# Reading a nanobody interface on an HxlR-type protein

The nanobody covers a surface of an HTH hxlR-type domain-containing protein where helices and a connecting loop place exposed phenylalanines beside charged side chains. Nothing here is measured: the structures are computed, and each effect on binding is a judgment drawn from how a structure prediction model rates the interface.

Target sequence: MRRYANSTSFKRSNCAVACTLDLIGDKWTLLIIRDMFFGKTRYKEFQDSEEGIPTNILTNRLRKLESAGLVAKSPYQKNPVRYEYRLTEAGRSLGPILKSIINWAGEYIPGVRRPKASQTRTTG

Starting nanobody: QVQLVESGGALVQPGGSLRLSCAASGFTYETLAMRWYRQAPGKEREWVAGIFTFDGSTSYEDSVKGRFTISRDDARNTVYLQMNSLKPEDTAVYYCAKHVVDDDFEPYEYWGQGTQVTVSS

Modelled complex:
């Protein structure tokens, strides 16, 4: 069984909703996950998102996501070593949750901007 | 055919400016991002700048921040790199890369052939 956290005990309860919120339920973690789904992989790219995540929080949340097995860190450059962050298979399984959040907010919260669709594509 | 074509590389004096273009065609997946990379002789390829579709945000490597600007023209399906205050250290082959995602959120990267920028007096 894949471990999604580095703890053997539940923080508040064993409820699935509570456990999920304990991992991703703060105001920043799902935004980082959104950024990765939309192609950001580098620390500076996460920093440059419009919500303005503080550096100490970004560092902490990336470490937490990696420890939970939702994000993998790997080097893309050796001199100096620089890392990229990508969703693991477990992390990508959050896709339907993110889509549901986007769809619900777009329908029920006035003035919400949905993430933009890609510009011009050739479709067959 | 998926294709990325860079252009605009040239020989230029220190302090000069160039604008690189990256034209994209034939793509069937959603575009997530466009990035510029560069590779100087004897060095590994390094990231320079990126622009993201979903929020329009841009990011830059520290050594180019304030001198280089990435932008895009959605109507022409083209990404630009405006390079000002060029230094000899900017001499490299510049590559654009397009980051797309398939229906399963699997990312793919596509690369152009590169365009040579040489900064020399």
């Amino acid at each position: 069984m894949r471990r999604y956290a580095n703890s053997t005990s539940f923080k508040r309860s064993n409820c699935a909703v509570a456990c999920t919120l304990d991992l991703i339920g703060d105001k920043w973690t799902l935004l980082i996950i959104r950024d990765m789904f939309f192609g950001k992989t580098r620390y500076k790219e996460f920093q440059d998102s419009e919500e303005g995540i503080p550096t100490n929080i970004l560092t902490n949340r990336l470490r937490k996501l990696e420890s939970a097995g939702l994000v993998a860190k790997s080097p893309y450059q050796k001199n100096p070593v620089r890392y990229e962050y990508r969703l693991t298979e477990a992390g990508r399984s959050l896709g339907p949750i993110l889509k549901s959040i986007i769809n619900w907010a777009g329908e029920y919260i006035p003035g919400v901007r949905r993430p933009k669709a890609s510009q011009t594509r050739t479709t067959g | 055919q998926v294709q990325l074509v860079e252009s605009g590389g040239a020989l230029v004096q220190p302090g000069g400016s160039l604008r690189l273009s990256c034209a994209a065609s034939g793509f069937t997946y959603e575009t997530l991002a466009m990035r510029w990379y560069r590779q100087a002789p004897g060095k590994e390829r390094e990231w320079v700048a990126g622009i993201f579709t979903f929020d329009g945000s841009t990011s830059y490597e520290d050594s180019v921040k304030g001198r280089f600007t990435i932008s895009r023209d959605d109507a022409r399906n083209t990404v630009y790199l405006q390079m000002n205050s060029l230094k000899p250290e900017d001499t490299a082959v510049y590559y654009c890369a397009k980051h797309v995602v398939d229906d399963d959120f699997e990312p793919y990267e596509y690369w152009g052939q590169g365009t040579q920028v040489t900064v020399s007096s």

Residues are numbered sequentially along each chain, with no antibody numbering scheme. Each design is compared with its parent, the best design so far, and a substitution carries forward only when its design replaces that parent.

## Aromatic residues of CDR3 and CDR2

Design 1. The binder's Phe105, in CDR3, rests against the target's Phe37 and Lys99. What follows from changing phenylalanine 105 to glycine?

Result: The predicted effect is strongly negative. The model cannot place the binder with confidence, probably because glycine leaves nothing to cover the target's aromatic ring and the nonpolar stem of its lysine.

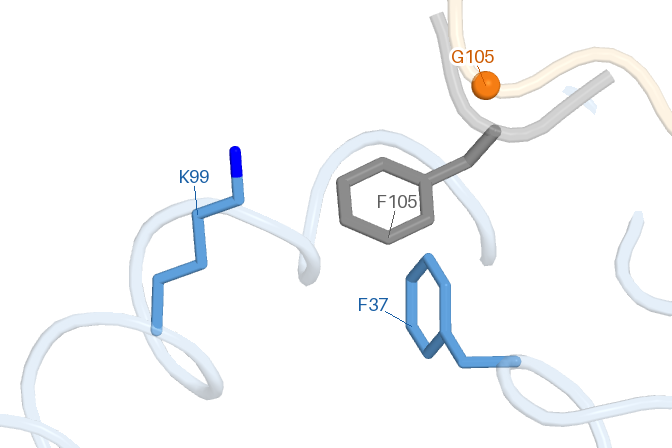
Phenylalanine 105 to glycine on the parent's pose, with the old side chain gray, the new residue orange and target Phe37 and Lys99 blue. Each close-up shows one of several predicted models, with close polar atoms joined by dashes; some don't hold up in repeat predictions, and the text doesn't count them.

Design 2. In CDR2, Phe52 lies against the target's Lys40 and Glu45. How does changing phenylalanine 52 to arginine affect the interface?

Result: The modelled interface deteriorates sharply, and no reliable arrangement emerges. Arginine could in principle pair with Glu45, but losing the ring and adding positive charge near Lys40 may outweigh that.

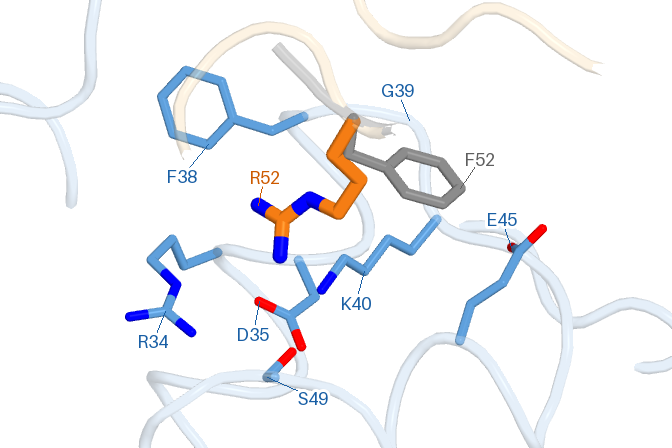
Phenylalanine 52 to arginine on the parent's pose, near target Phe38, Gly39, Lys40 and Glu45.

Design 3. The binder's Phe54 contacts the target's Arg34, Asp35, Phe38 and Lys40. What is the effect of changing phenylalanine 54 to isoleucine?

Result: The predicted effect is neutral, and the parent stays. The binder shifts, with Ile54 retaining Arg34 and Phe38 while its Pro107 reaches the target's Arg92. An aromatic ring seems dispensable at position 54.

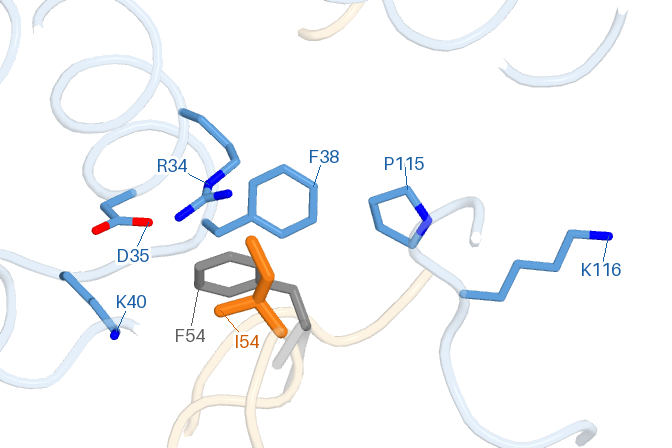
Phenylalanine 54 to isoleucine, with target Arg34, Asp35, Phe38 and Lys40.

## The margins of CDR1 and CDR3

Design 4. Glu30, in CDR1, only grazes the target's Ser118. What happens on changing glutamate 30 to alanine?

Result: This is a far poorer predicted binder, with no dependable placement on the target. So light a contact does not explain the loss, though the negative charge may suit the target's basic C-terminal stretch.

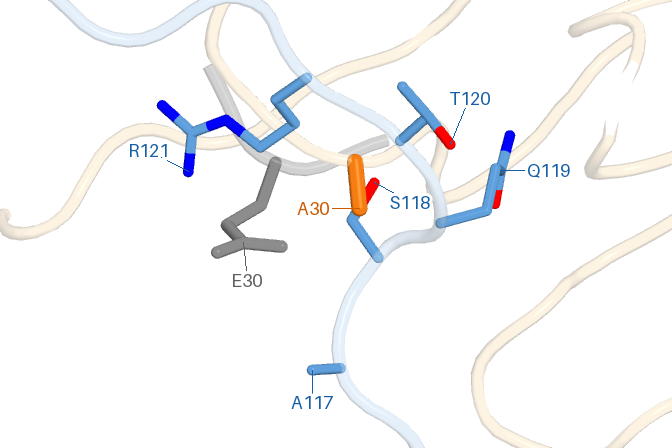
Glutamate 30 to alanine on the parent's pose, beside target residues Ala117 to Arg121.

Design 5. Val100, in CDR3, makes no consistent contact with the target. Does changing valine 100 to alanine matter?

Result: The substitution is computed to be favorable, and this design becomes the parent. Ala100 brushes the target's Ser118. Elsewhere, the binder's Phe54 gains a backbone hydrogen bond to target Arg113, and its Asp55 meets target Glu50 despite their like charges. The benefit may be indirect, with a smaller side chain letting the loops settle differently.

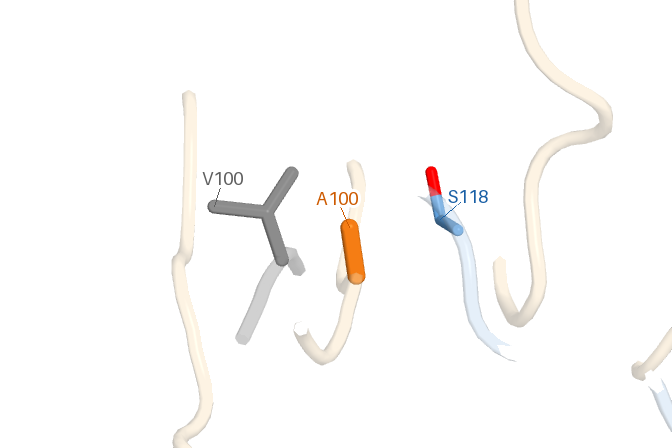
Valine 100 to alanine, with target Ser118.

Design 6. The binder's Pro107 has no regular partner on the target in this parent. How does the design fare on changing proline 107 to isoleucine?

Result: The modelled interface deteriorates. Ile107 makes only glancing contact with the target's Phe37, and the binder's Asp55 moves away from target Asp35 and Glu50. In this setting, the new contact may be too slight to repay the loss of proline's rigidity.

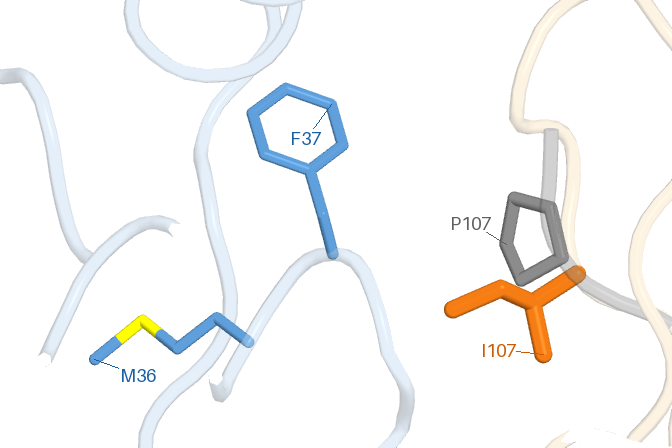
Proline 107 to isoleucine, with target Met36 and Phe37.

Design 7. The binder's Asp103 forms a backbone hydrogen bond to the target's Lys99. What comes of changing aspartate 103 to glutamate?

Result: The predicted effect is negative. Glu103 holds no lasting contact, and the binder's Asp55 no longer lies against target Glu50. Since the charge is unchanged, the shorter aspartate may support a loop shape that presents the backbone to Lys99.

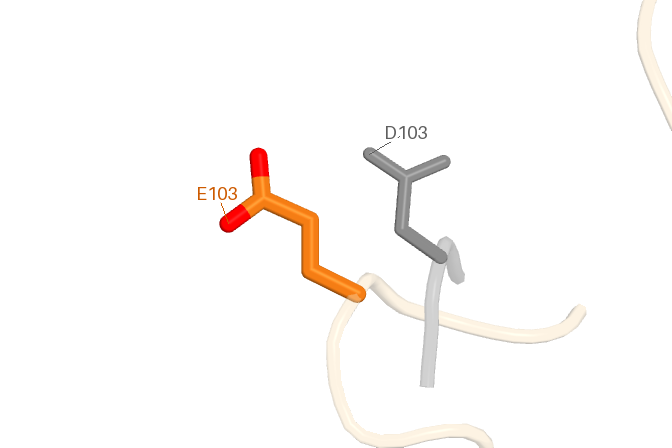
Aspartate 103 to glutamate, with the parent laid onto the new pose and no target residue close enough to draw.

Design 8. Met34, in CDR1, has no sustained contact with the target. What does changing methionine 34 to threonine do?

Result: The modelled interface improves, and Thr34 joins Ala100 in the parent. Threonine does not engage the target either, so contacts offer no explanation. This position usually faces the nanobody core, where it might adjust how its neighbors are presented.

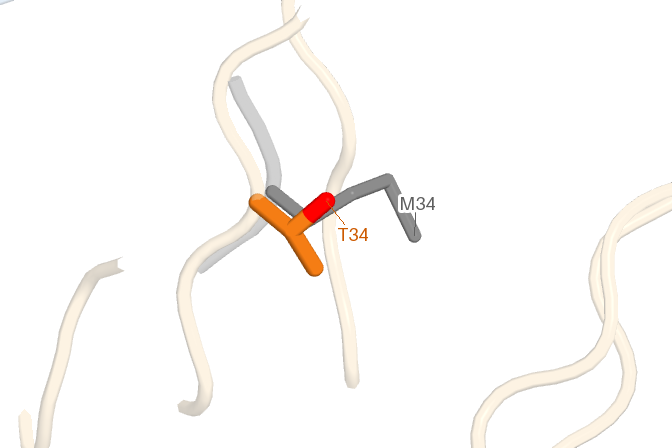
Methionine 34 to threonine, with no target residue close enough to draw.

Design 9. The binder's Ala33 lightly touches the target's Phe38. What is the outcome of changing alanine 33 to valine?

Result: The substitution is computed to be unfavorable. Val33 presses against target Gly39, while the binder's Glu30 and Asp55 lose their packing with target Lys116 and Glu50, respectively. The branched side chain may nudge the surfaces apart.

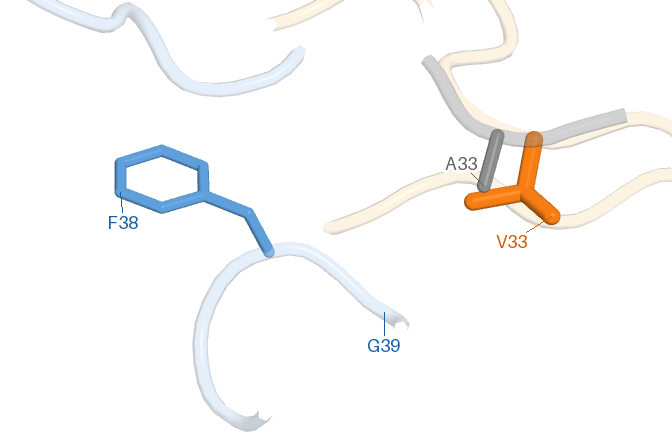
Alanine 33 to valine, with target Phe38 and Gly39.

Design 10. In the current parent, Glu30 lies against the target's Lys116. How does the interface respond to changing glutamate 30 to arginine?

Result: The modelled interface deteriorates greatly. The binder shifts, bringing Arg30 against target Ala117. Its Leu32 and Phe54 pick up target Gly39 and Pro115, but its Arg35 loses a hydrogen bond to target Thr41 and its Arg72 approaches the like-charged Lys116. Together with the alanine result, this suggests that the basic stretch prefers an acidic partner.

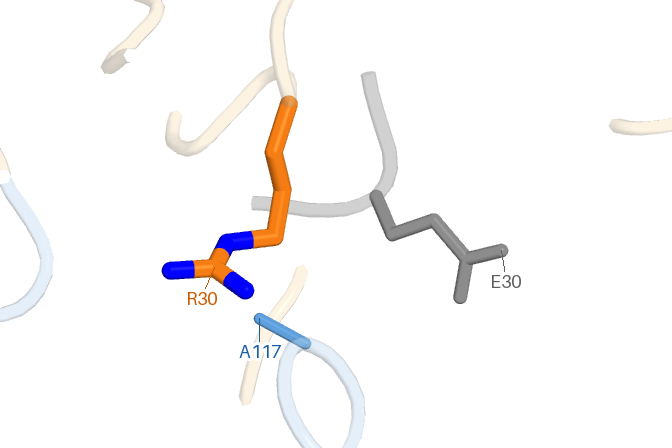
Glutamate 30 to arginine near target Ala117, with the parent laid onto the new pose.

## CDR2 and the charged patch

Design 11. The binder's Asp55 forms a salt bridge with the target's Lys40, but also sits near its Asp35 and touches its Glu50. What follows from changing aspartate 55 to lysine?

Result: The predicted effect is strongly negative, and the binder's position becomes uncertain. The pairing with Lys40 apparently matters more than any attraction a lysine could gain from the nearby acids.

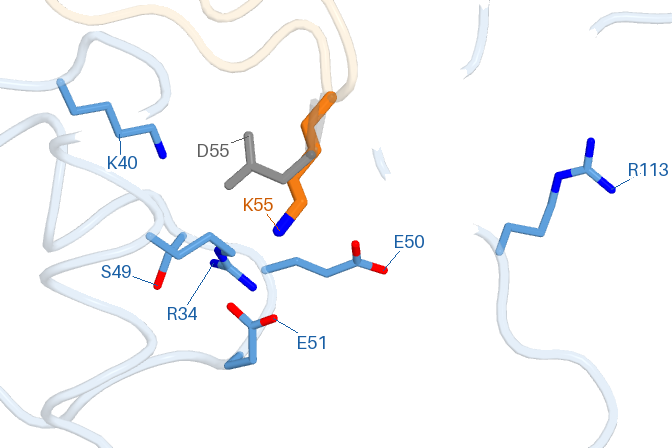
Aspartate 55 to lysine, with target Arg34, Lys40, Glu50 and Arg113.

Design 12. The binder's Ser59 touches the target's Glu45 and hydrogen bonds to its Asp48. What happens on changing serine 59 to tryptophan?

Result: This is a much poorer predicted binder, for which the model finds no convincing fit. The large ring probably crowds a polar spot suited to a small hydroxyl group.

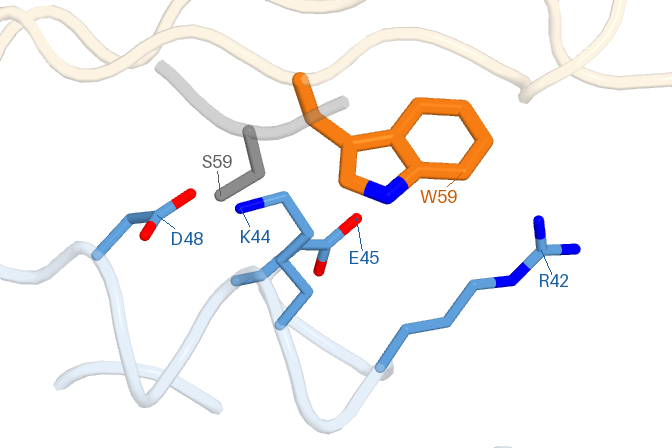
Serine 59 to tryptophan, with target Arg42, Lys44, Glu45 and Asp48.

## The target's paired phenylalanines and C-terminal stretch

Design 13. The binder's Phe54 contacts target Arg34, Asp35, Phe38 and Lys40, while its Pro107 now skims target Arg92. What is the joint effect of changing phenylalanine 54 to asparagine and proline 107 to isoleucine?

Result: This is a better predicted binder, and both substitutions enter the parent. Asn54 keeps only Phe38, while Ile107 settles against target Phe37 and Arg92. The binder's Trp47 gains contact with target Tyr76, its Ser59 a hydrogen bond to Glu45, and its Asp62 a salt bridge with Arg82. In exchange, binder Tyr37 loses a hydrogen bond to target Arg42, and binder Glu44 releases target Gln77 and Lys78.

Neither substitution can take the credit alone. Ile107 is unfavorable by itself in an earlier parent and Asn54 is not tested separately, so the gain may depend on their context.

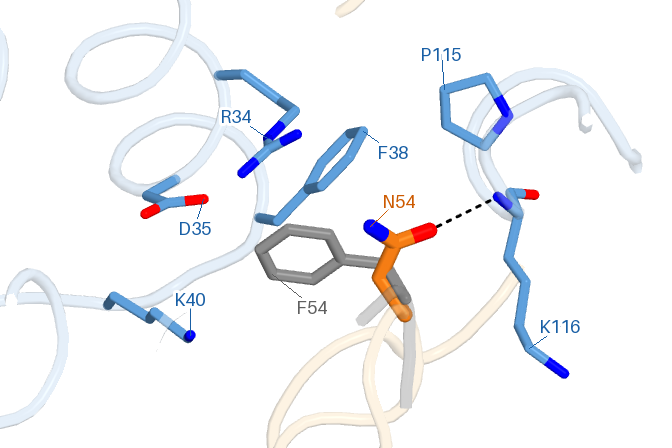
Phenylalanine 54 to asparagine, with target Arg34, Asp35, Phe38 and Lys40.

Design 14. The binder's Phe105 now sits among the target's Phe37, Gly95, Leu98, Lys99 and Ile102. What does changing phenylalanine 105 to asparagine do?

Result: The substitution is computed to be highly unfavorable, leaving no trustworthy model of the complex. Like glycine, a small polar amide presumably cannot fill this largely hydrophobic pocket.

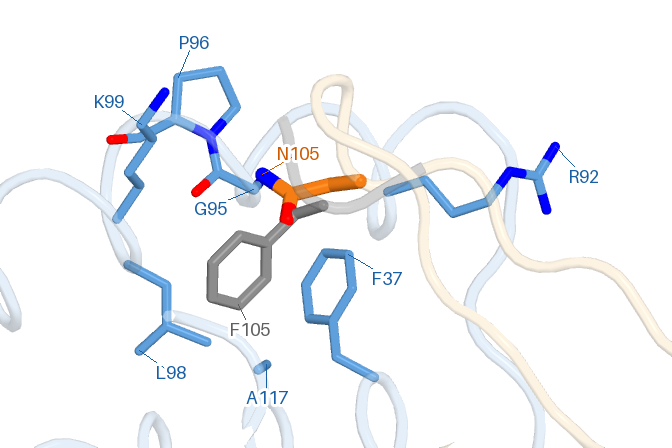
Phenylalanine 105 to asparagine on the parent's pose, near target Phe37, Gly95, Leu98 and Lys99.

Design 15. Phe27, in CDR1, makes faint contact with the target's Arg121 and Thr123. How does the design fare on changing phenylalanine 27 to leucine?

Result: The modelled interface rates about the same, and the parent keeps Phe27. Leu27 has no persistent target contact, which suggests that these peripheral touches contribute little.

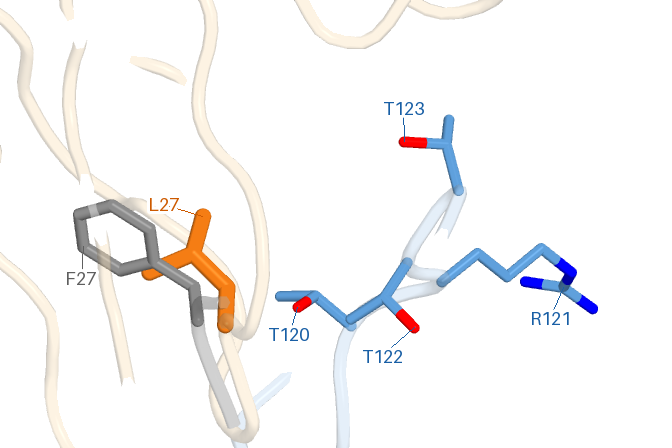
Phenylalanine 27 to leucine, beside target residues Thr120 to Thr123.

Design 16. His99, in CDR3, lies against the target's Phe37, Phe38 and Gly39 and hydrogen bonds to the backbone of Phe37 and Gly39. What comes of changing histidine 99 to tryptophan?

Result: The predicted effect is negative. Trp99 still bonds to Phe37 and touches Phe37 and Gly39, but loses the Gly39 hydrogen bond and the Phe38 contact. The binder's Glu30 also leaves target Lys116. Histidine's compact ring, with its additional nitrogen, probably matches this backbone more closely.

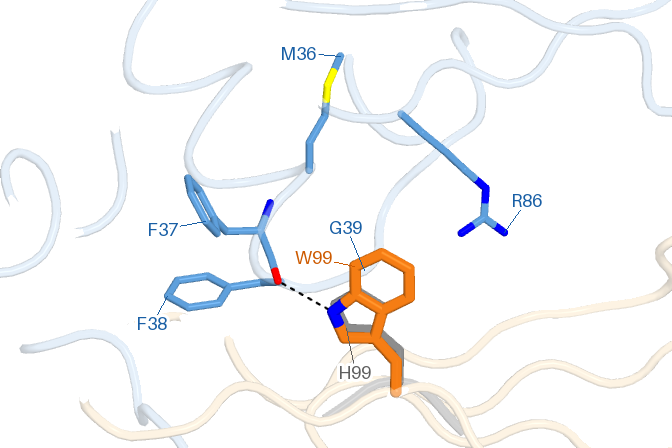
Histidine 99 to tryptophan, with target Phe37, Phe38 and Gly39.

## The whole interface

The best design overall is design 13, which changes methionine 34 to threonine, phenylalanine 54 to asparagine, valine 100 to alanine and proline 107 to isoleucine relative to the start. It is a far better predicted binder than the starting nanobody, and its interface is modelled with moderate confidence.

Final nanobody: QVQLVESGGALVQPGGSLRLSCAASGFTYETLATRWYRQAPGKEREWVAGIFTNDGSTSYEDSVKGRFTISRDDARNTVYLQMNSLKPEDTAVYYCAKHAVDDDFEIYEYWGQGTQVTVSS

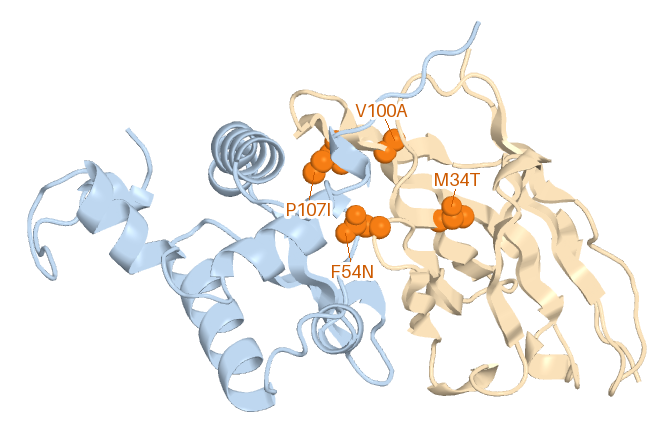
The final complex, with the target pale blue, the binder pale orange and the side chains that differ from the start as orange spheres.

The predictions favor a binder that surrounds the target's Phe37, Phe38 and Gly39. Binder position 105 calls for a large hydrophobic side chain such as phenylalanine, and position 99 for a histidine that can hydrogen bond to the target's backbone. Across the charged surface, they favor the binder's aromatic Phe52, its small polar Ser59, and acidic residues at 30 and 55 facing target Lys116 and Lys40. Salt bridges from binder Arg35, Asp62, Asp104 and Glu109 to target Glu45, Arg82, Lys99 and Arg86, respectively, also appear in the model, though no substitution tests them.

Around these contacts, the predictions prefer the binder's compact Ala33, Thr34, Ala100 and Asp103, and favor Asn54 and Ile107 when introduced together. They argue against stripping the ring from position 52 or 105, removing the charge at 30, reversing it at 30 or 55, and adding bulk at 33, 59, 99 or 103.